A binder for this site on the mercuric ion-binding protein of Komagataeibacter faces a mixed chemical problem. The edge of a β-strand offers backbone groups for hydrogen bonding, while that strand and the helix and loops beside it present methionine and valine side chains close to charged ones. Covering such a surface takes water away from polar and nonpolar groups alike.

The target sequence is: MAATGLQQVEGIENMETLTINIGGMTCDGCASKVVHALESVEGVSMVQVSLEKGKATVTYDGRYTNVDDLFAAVDDAGFDAGY

The starting design, a minibinder of 64 residues, is: PVREFMRMFRALQLRRKEKERIIREVRRNVGGITYMSFRVGGRSEIFPKKDIARGYDELLREMQ

Predicted starting complex, target first:
């Protein structure tokens, strides 16, 4: 169909959200380490870590970082990053 | 610490509808969140569960 009503494309919001399954995160100290690792990545705006669920949710700017960098940060902290 | 949590959340570069959705969804599950961090202006602050729960309660109250 014709795109007559199409707005200017995105570019105003560059934030993306990723949920990472964290292996090996078994205590509060572990959760804190994961938070620190992820927040240290340039472009990350918000990190939420759930010890109970073994997950981290990251809101980040895709222009500065990507999934590979975020997984690497978790891995470097000593935990297993995955989907 | 609750006041700082709220200030940093408000400073996030997100649409109002997205912030409202996050507040409601996270508040419903806040008991499961252990730590949360925000980065604003190149600085980040980490908040423990206690401050997160109170901060989201205040934010939700302001939306109503």
């Amino acid at each position: 169909m014709a795109a007559t009503g199409l707005q200017q494309v995105e570019g105003i919001e560059n934030m993306e959200t990723l949920t990472i399954n964290i292996g090996g995160m078994t205590c509060d100290g572990c959760a804190s380490k994961v938070v620190h690792a992820l927040e240290s990545v340039e472009g990350v705006s918000m990190v939420q870590v759930s010890l109970e669920k073994g997950k981290a949710t990251v809101t980040y700017d895709g222009r500065y970082t990507n999934v590979d960098d975020l997984f690497a940060a978790v891995d470097d902290a000593g935990f297993d990053a995955g989907y | 610490p609750v006041r700082e949590f709220m200030r940093m959340f408000r400073a996030l570069q997100l649409r109002r509808k997205e912030k409202e959705r996050i507040i409601r969804e996270v508040r419903r599950n806040v008991g499961g969140i252990t730590y949360m961090s925000f980065r604003v202006g190149g600085r980040s602050e980490i908040f423990p569960k206690k401050d997160i729960a109170r901060g989201y309660d205040e934010l939700l109250r302001e939306m109503q």

All structures and effects on binding described here are computed rather than measured, so they may be mistaken.

In the starting design, the binder's first strand pairs with the target's backbone at Ser45, Val47 and Val49. Binder Ile22, Met36 and Phe38 gather around target Met46, while binder Tyr35 and Ile46 lie against the target's helix. Each design below makes one mutation in the parent, meaning the best design so far, and is compared with it.

What happens on changing binder Val26 to Ile, where the valine, in the second helix, only grazes target Gln48? By the model, the design is about as likely to bind as the parent, which stays in place. Isoleucine makes the same glancing contact. Elsewhere, target Glu39 gains a salt bridge with binder Arg39 and loses its hydrogen bond with binder Ser37, changes that may offset each other.

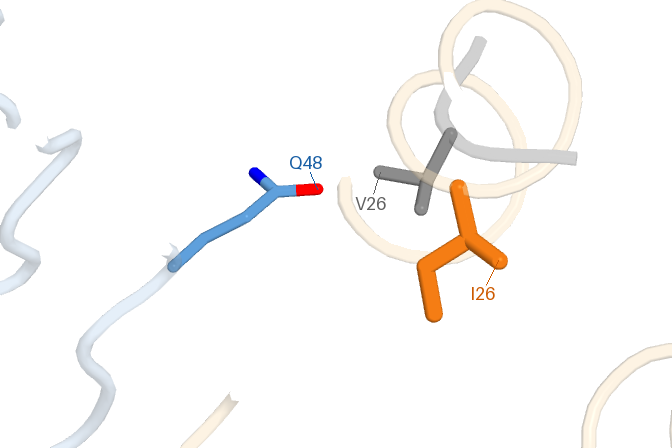
Val26 to Ile is shown near target Gln48, with the old side chain in gray, the new one in orange and the target in blue. Each close-up shows one of several predicted models, with close polar atoms joined by dashes; only those that persist from model to model count as bonds in the text.

Does it matter if binder Arg15, a loop residue with no lasting target contact, becomes Ser? The predicted likelihood of binding hardly moves, and the parent is kept. The model cannot place this design on the target with confidence, however, so the result is uncertain and the serine's contacts are unknown.

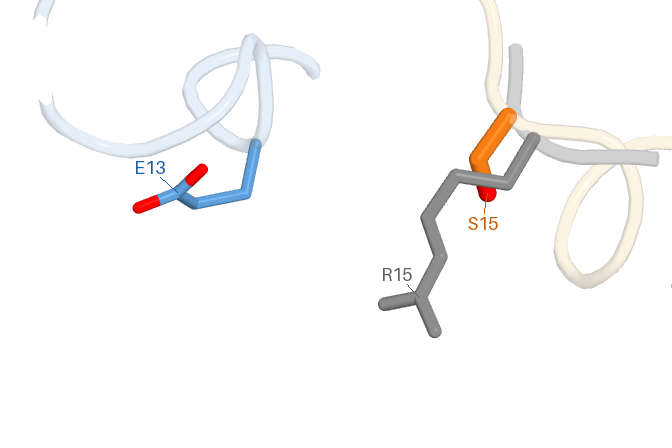
Arg15 to Ser is shown with target Glu13.

What about Arg15 to Lys, which keeps the positive charge at that same unengaged binder position? The model finds binding neither more nor less likely, and arginine stays. Lysine also finds no steady partner, which suggests that this side chain contributes little to the interface.

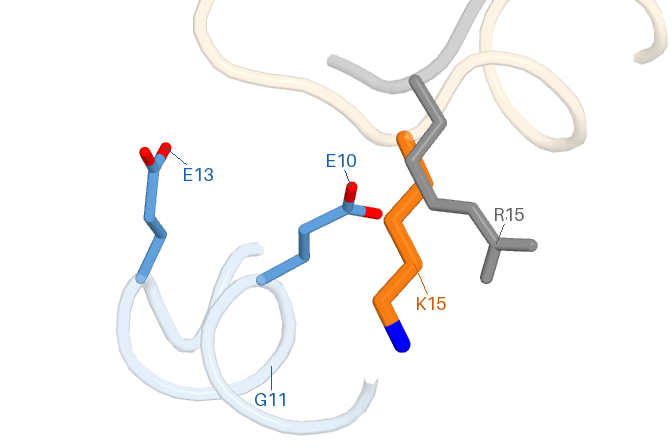
Arg15 to Lys is shown with target Glu10, Gly11 and Glu13.

How does the binder respond to Leu12 to Lys, in a loop where the leucine lightly brushes target Ser45? This design is less likely to bind, by the model, and is set aside. No reliable bound structure emerges to explain why. One possibility is that a charged group is costly beside the nonpolar cluster around target Met46.

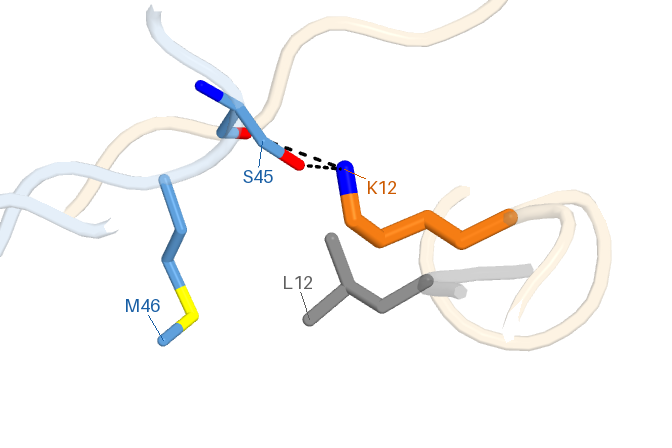
Leu12 to Lys is shown with target Ser45 and Met46.

What comes of Asn29 to Glu in the binder's second helix, where the asparagine just reaches target Lys53? The modelled chance of binding is essentially unchanged, so the mutation is not carried forward. Glutamate does form a salt bridge with that lysine. Exposed charges are already well solvated by water, which may be why pairing them gains so little.

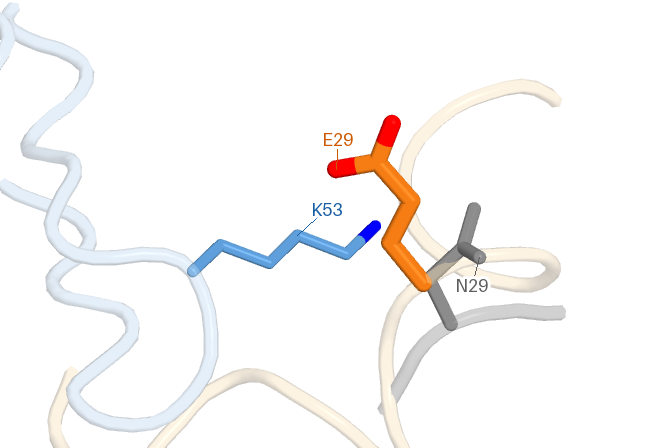
Asn29 to Glu is shown with target Lys53.

What does reversing a charge do, with Arg39 to Glu in the binder's first strand? The arginine hydrogen-bonds to the backbone of target Glu39 and Val41, and it rests against target Ser45, with which it also pairs backbone to backbone. Binding becomes less likely in the model, and the parent stands. The new design has no dependable placement, but a plausible cause is repulsion between the added carboxylate and target Glu39, Glu42 or nearby backbone oxygens.

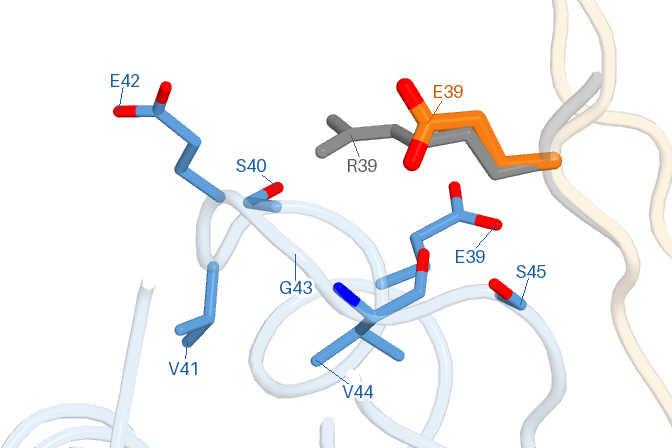
Binder Arg39 to Glu is shown with the target stretch from Glu39 to Ser45.

What is the effect of Gly32 to Arg, where the glycine, in the binder's second helix, hydrogen-bonds through its backbone to target Ser50? The model rates the two designs about equally likely to bind, and the parent is retained. Arginine keeps the backbone bond and leans against target Lys53. This also brings positive charges together, which may cancel the benefit of the added contact.

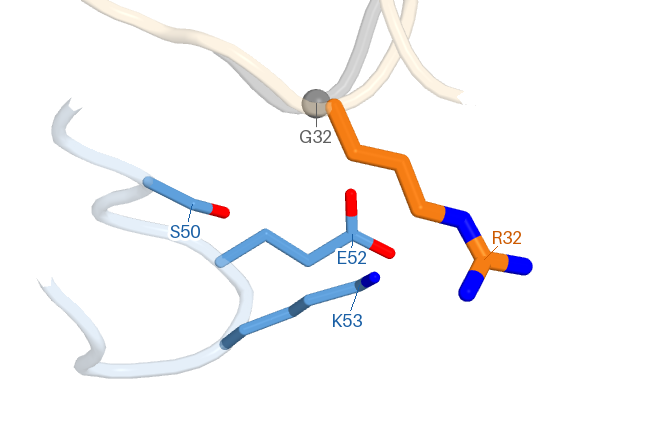
Gly32 to Arg is shown with target Ser50, Glu52 and Lys53.

How does Thr34 to Pro fare in the binder's first strand? The threonine nestles against target Ala31 and Leu51, hydrogen-bonds to the backbone of Leu51, and pairs its own backbone with target Val49. The proline design is predicted to be less likely to bind and is dropped. Its position on the target is unresolved. Proline has neither a backbone NH nor a hydroxyl and fits poorly in most strands, so it probably disrupts this end of the pairing.

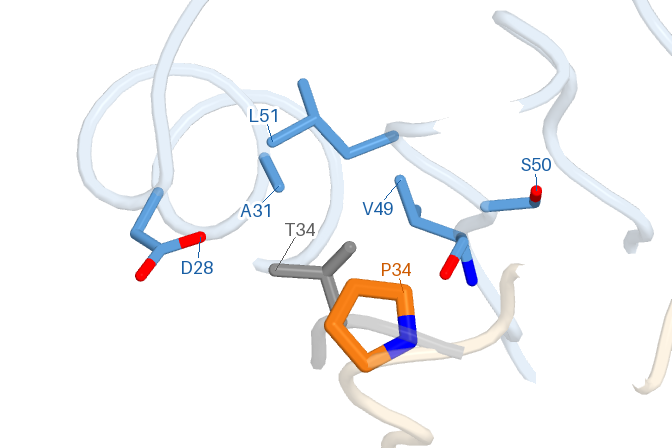
Thr34 to Pro is shown with target Ala31, Val49, Ser50 and Leu51.

What if binder Gly32, with its backbone bond to target Ser50, becomes Thr? By the model this design is more likely to bind, and it becomes the parent. Threonine preserves the bond and adds contact with target Lys53, while binder Leu14 now meets target Thr59. Since arginine also reached Lys53, threonine's advantage may lie in making that contact without a like charge.

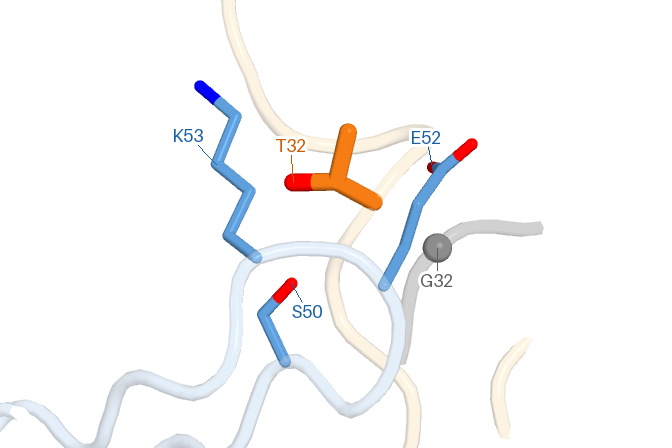
Gly32 to Thr is shown with target Ser50, Glu52 and Lys53.

What follows from Ser37 to Ala in the binder's first strand, where the serine hydrogen-bonds to target Glu39 and pairs with the backbone of target Val47? The predicted likelihood of binding rises, and Ala37 joins Thr32 in the parent. Alanine keeps the backbone pairing and sits against Glu39. Binder Tyr35 also gains contact with target Val35, and binder Arg39 bonds to the backbone of target Ser40. The serine's hydrogen bond may not have repaid the cost of taking its hydroxyl out of water.

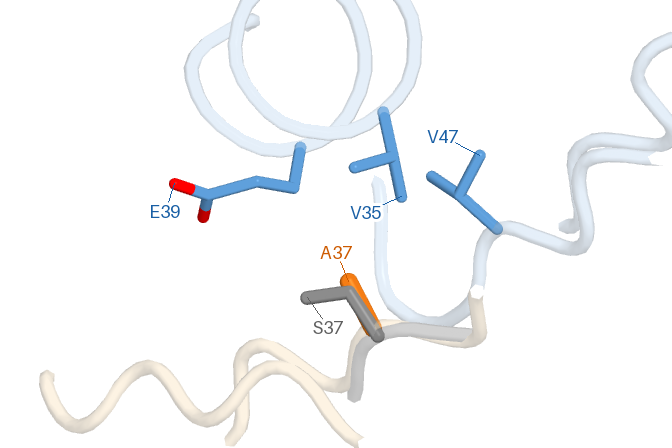
Ser37 to Ala is shown with target Val35, Glu39 and Val47.

What does binder Arg39 to Val do? In this parent the arginine lies against target Glu39, bonds to the backbone of target Glu39, Ser40 and Val41, and pairs with target Ser45. Modelled binding is about as likely as before, so the parent remains. Valine keeps the pairing and touches Glu39 and Ser45, but gives up the side-chain hydrogen bonds. Those bonds appear dispensable, although other shifts blur the comparison: binder Arg15 gains a salt bridge with target Glu13, and binder Leu12 loses contact with target Met46.

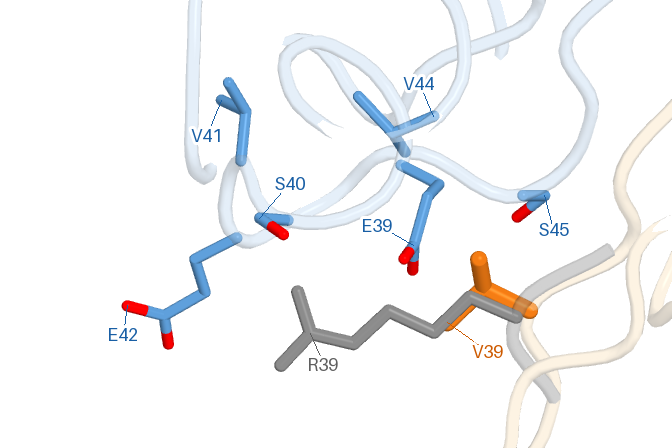
Binder Arg39 to Val is shown with target Glu39, Ser40, Val41 and Ser45.

And Arg39 to Gln, which puts a neutral amide where the binder's arginine reaches that same target backbone? The model sees no real difference in the chance of binding, and arginine is kept. Glutamine bonds to the backbone of target Glu39, Val41 and Val44 and maintains the Ser45 pairing, while binder Arg15 again bridges to target Glu13. With valine and glutamine both tolerated, the earlier glutamate result probably reflects the added negative charge more than the missing arginine.

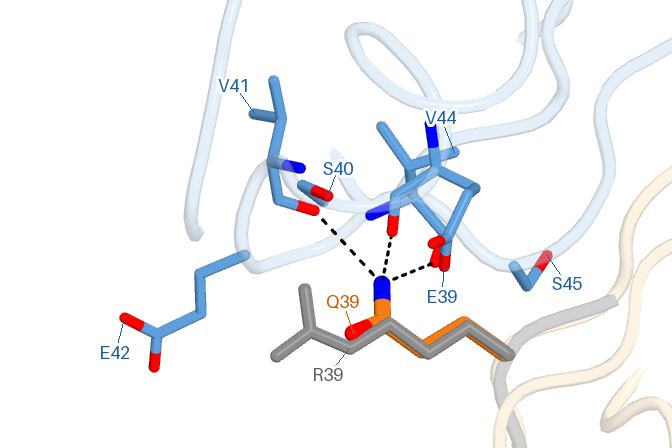
Binder Arg39 to Gln is shown with target Glu39, Val41, Val44 and Ser45.

What happens with Tyr56 to Ala in the binder's third helix, where the tyrosine only skims target Met46? The design is far more likely to bind, by the model, and becomes the parent, with Thr32 and Ala37 retained. Alanine has no steady contact with the target, and binder Tyr35 loses both its hydrogen bond and its packing with target Asp28. These contacts do not explain the gain. Removing the bulky ring might let the binder's own fold settle differently, but that is conjecture.

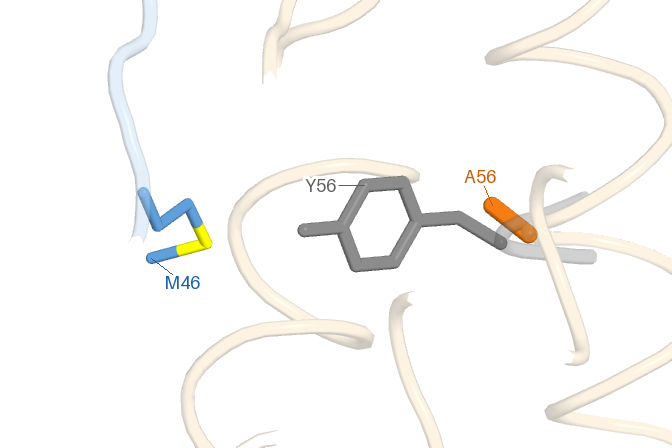
Tyr56 to Ala is shown with target Met46.

How does Ala37 to Gln compare, given that the binder's alanine touches target Glu39 and pairs with target Val47? The model makes this design far less likely to bind, and alanine stays. Glutamine keeps the pairing and contacts target Val35, Glu39 and Val47. Meanwhile binder Leu12 parts from target Met46, and binder Arg39 loses its bond to target Ser40. The likely cost is a polar amide lodged among valines without a hydrogen-bonding partner.

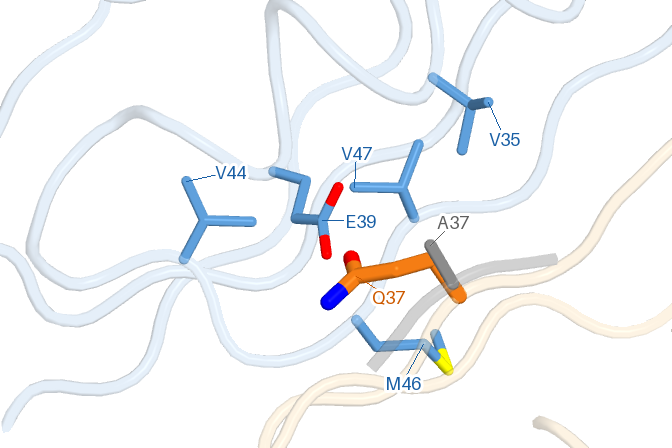
Ala37 to Gln is shown with target Val35, Glu39 and Val47.

What does Arg15 to Lys do in the current parent, where this binder loop residue faintly touches target Ile12? The predicted chance of binding stays level, and the mutation is not adopted. Lysine makes only marginal contact with target Glu10 and Gly11, consistent with a position on the fringe of the interface.

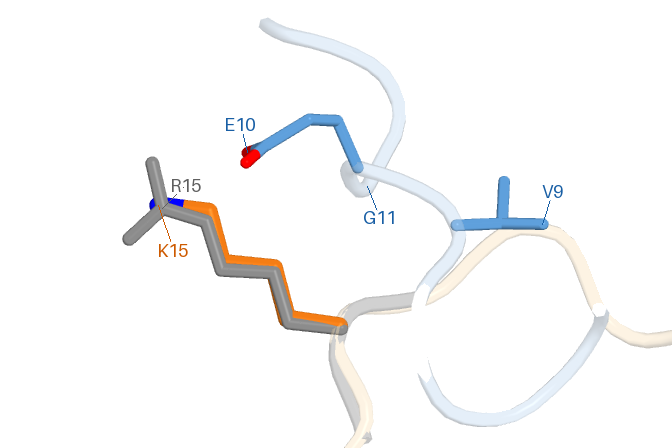
Arg15 to Lys is shown with target Val9, Glu10 and Gly11, with the old binder overlaid on the new pose.

What results from binder Ala37 to Met, again replacing the alanine that meets target Glu39 and pairs with target Val47? By the model, it is about as likely to bind as the parent, which is kept. Methionine holds the pairing and lies against both residues. Binder Arg39 trades its bond to target Ser40 for one to the backbone of Val44 and touches Ser45, binder Ile46 reaches target Glu39, and binder Leu12 leaves target Ser45 and Met46. Methionine is similar in size to glutamine and shares its lost contacts, so polarity is the likelier reason that glutamine fares badly.

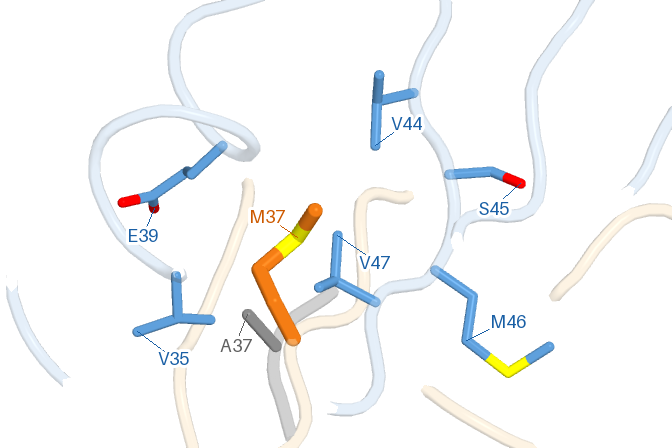
Ala37 to Met is shown with target Val35, Glu39, Met46 and Val47.

The best design overall carries Gly32 to Thr, Ser37 to Ala and Tyr56 to Ala. The model finds it far more likely to bind than the starting design and is confident of its interface.

Its sequence is: PVREFMRMFRALQLRRKEKERIIREVRRNVGTITYMAFRVGGRSEIFPKKDIARGADELLREMQ

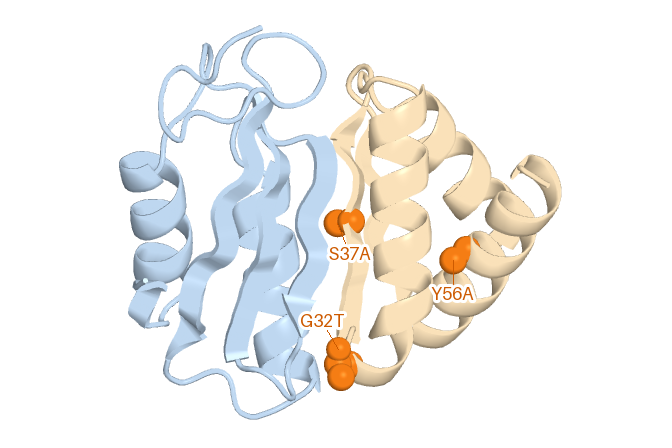
The final complex is shown with the target in pale blue, the binder in pale orange and the side chains that differ from the start as orange spheres.

Against this target, the predictions favor a binder strand that pairs with the exposed strand edge: binder Thr34 and Tyr35 with target Val49, binder position 37 with target Val47, and binder position 39 with target Ser45. Nonpolar contacts flank this pairing. Binder Leu12, Ile22, Met36 and Phe38 surround target Met46, binder Leu14 covers target Met15, and binder Tyr35 and Ile46 meet the target's helix around Val35. Of these flanking residues only Leu12 is varied here, so the roles of the others rest on the modelled structure alone.

Among the binder's side chains, the predictions favor a nonpolar one at position 37, either alanine or methionine, and a neutral threonine at 32, beside target Lys53. They strongly prefer alanine to tyrosine at 56, for reasons the contacts leave open. Position 39 accepts arginine, glutamine or valine, and the mutations tried at 15, 26 and 29 make little difference. The choices to avoid are proline at 34, a negative charge at 39, lysine at 12 and a polar side chain at 37, above all glutamine.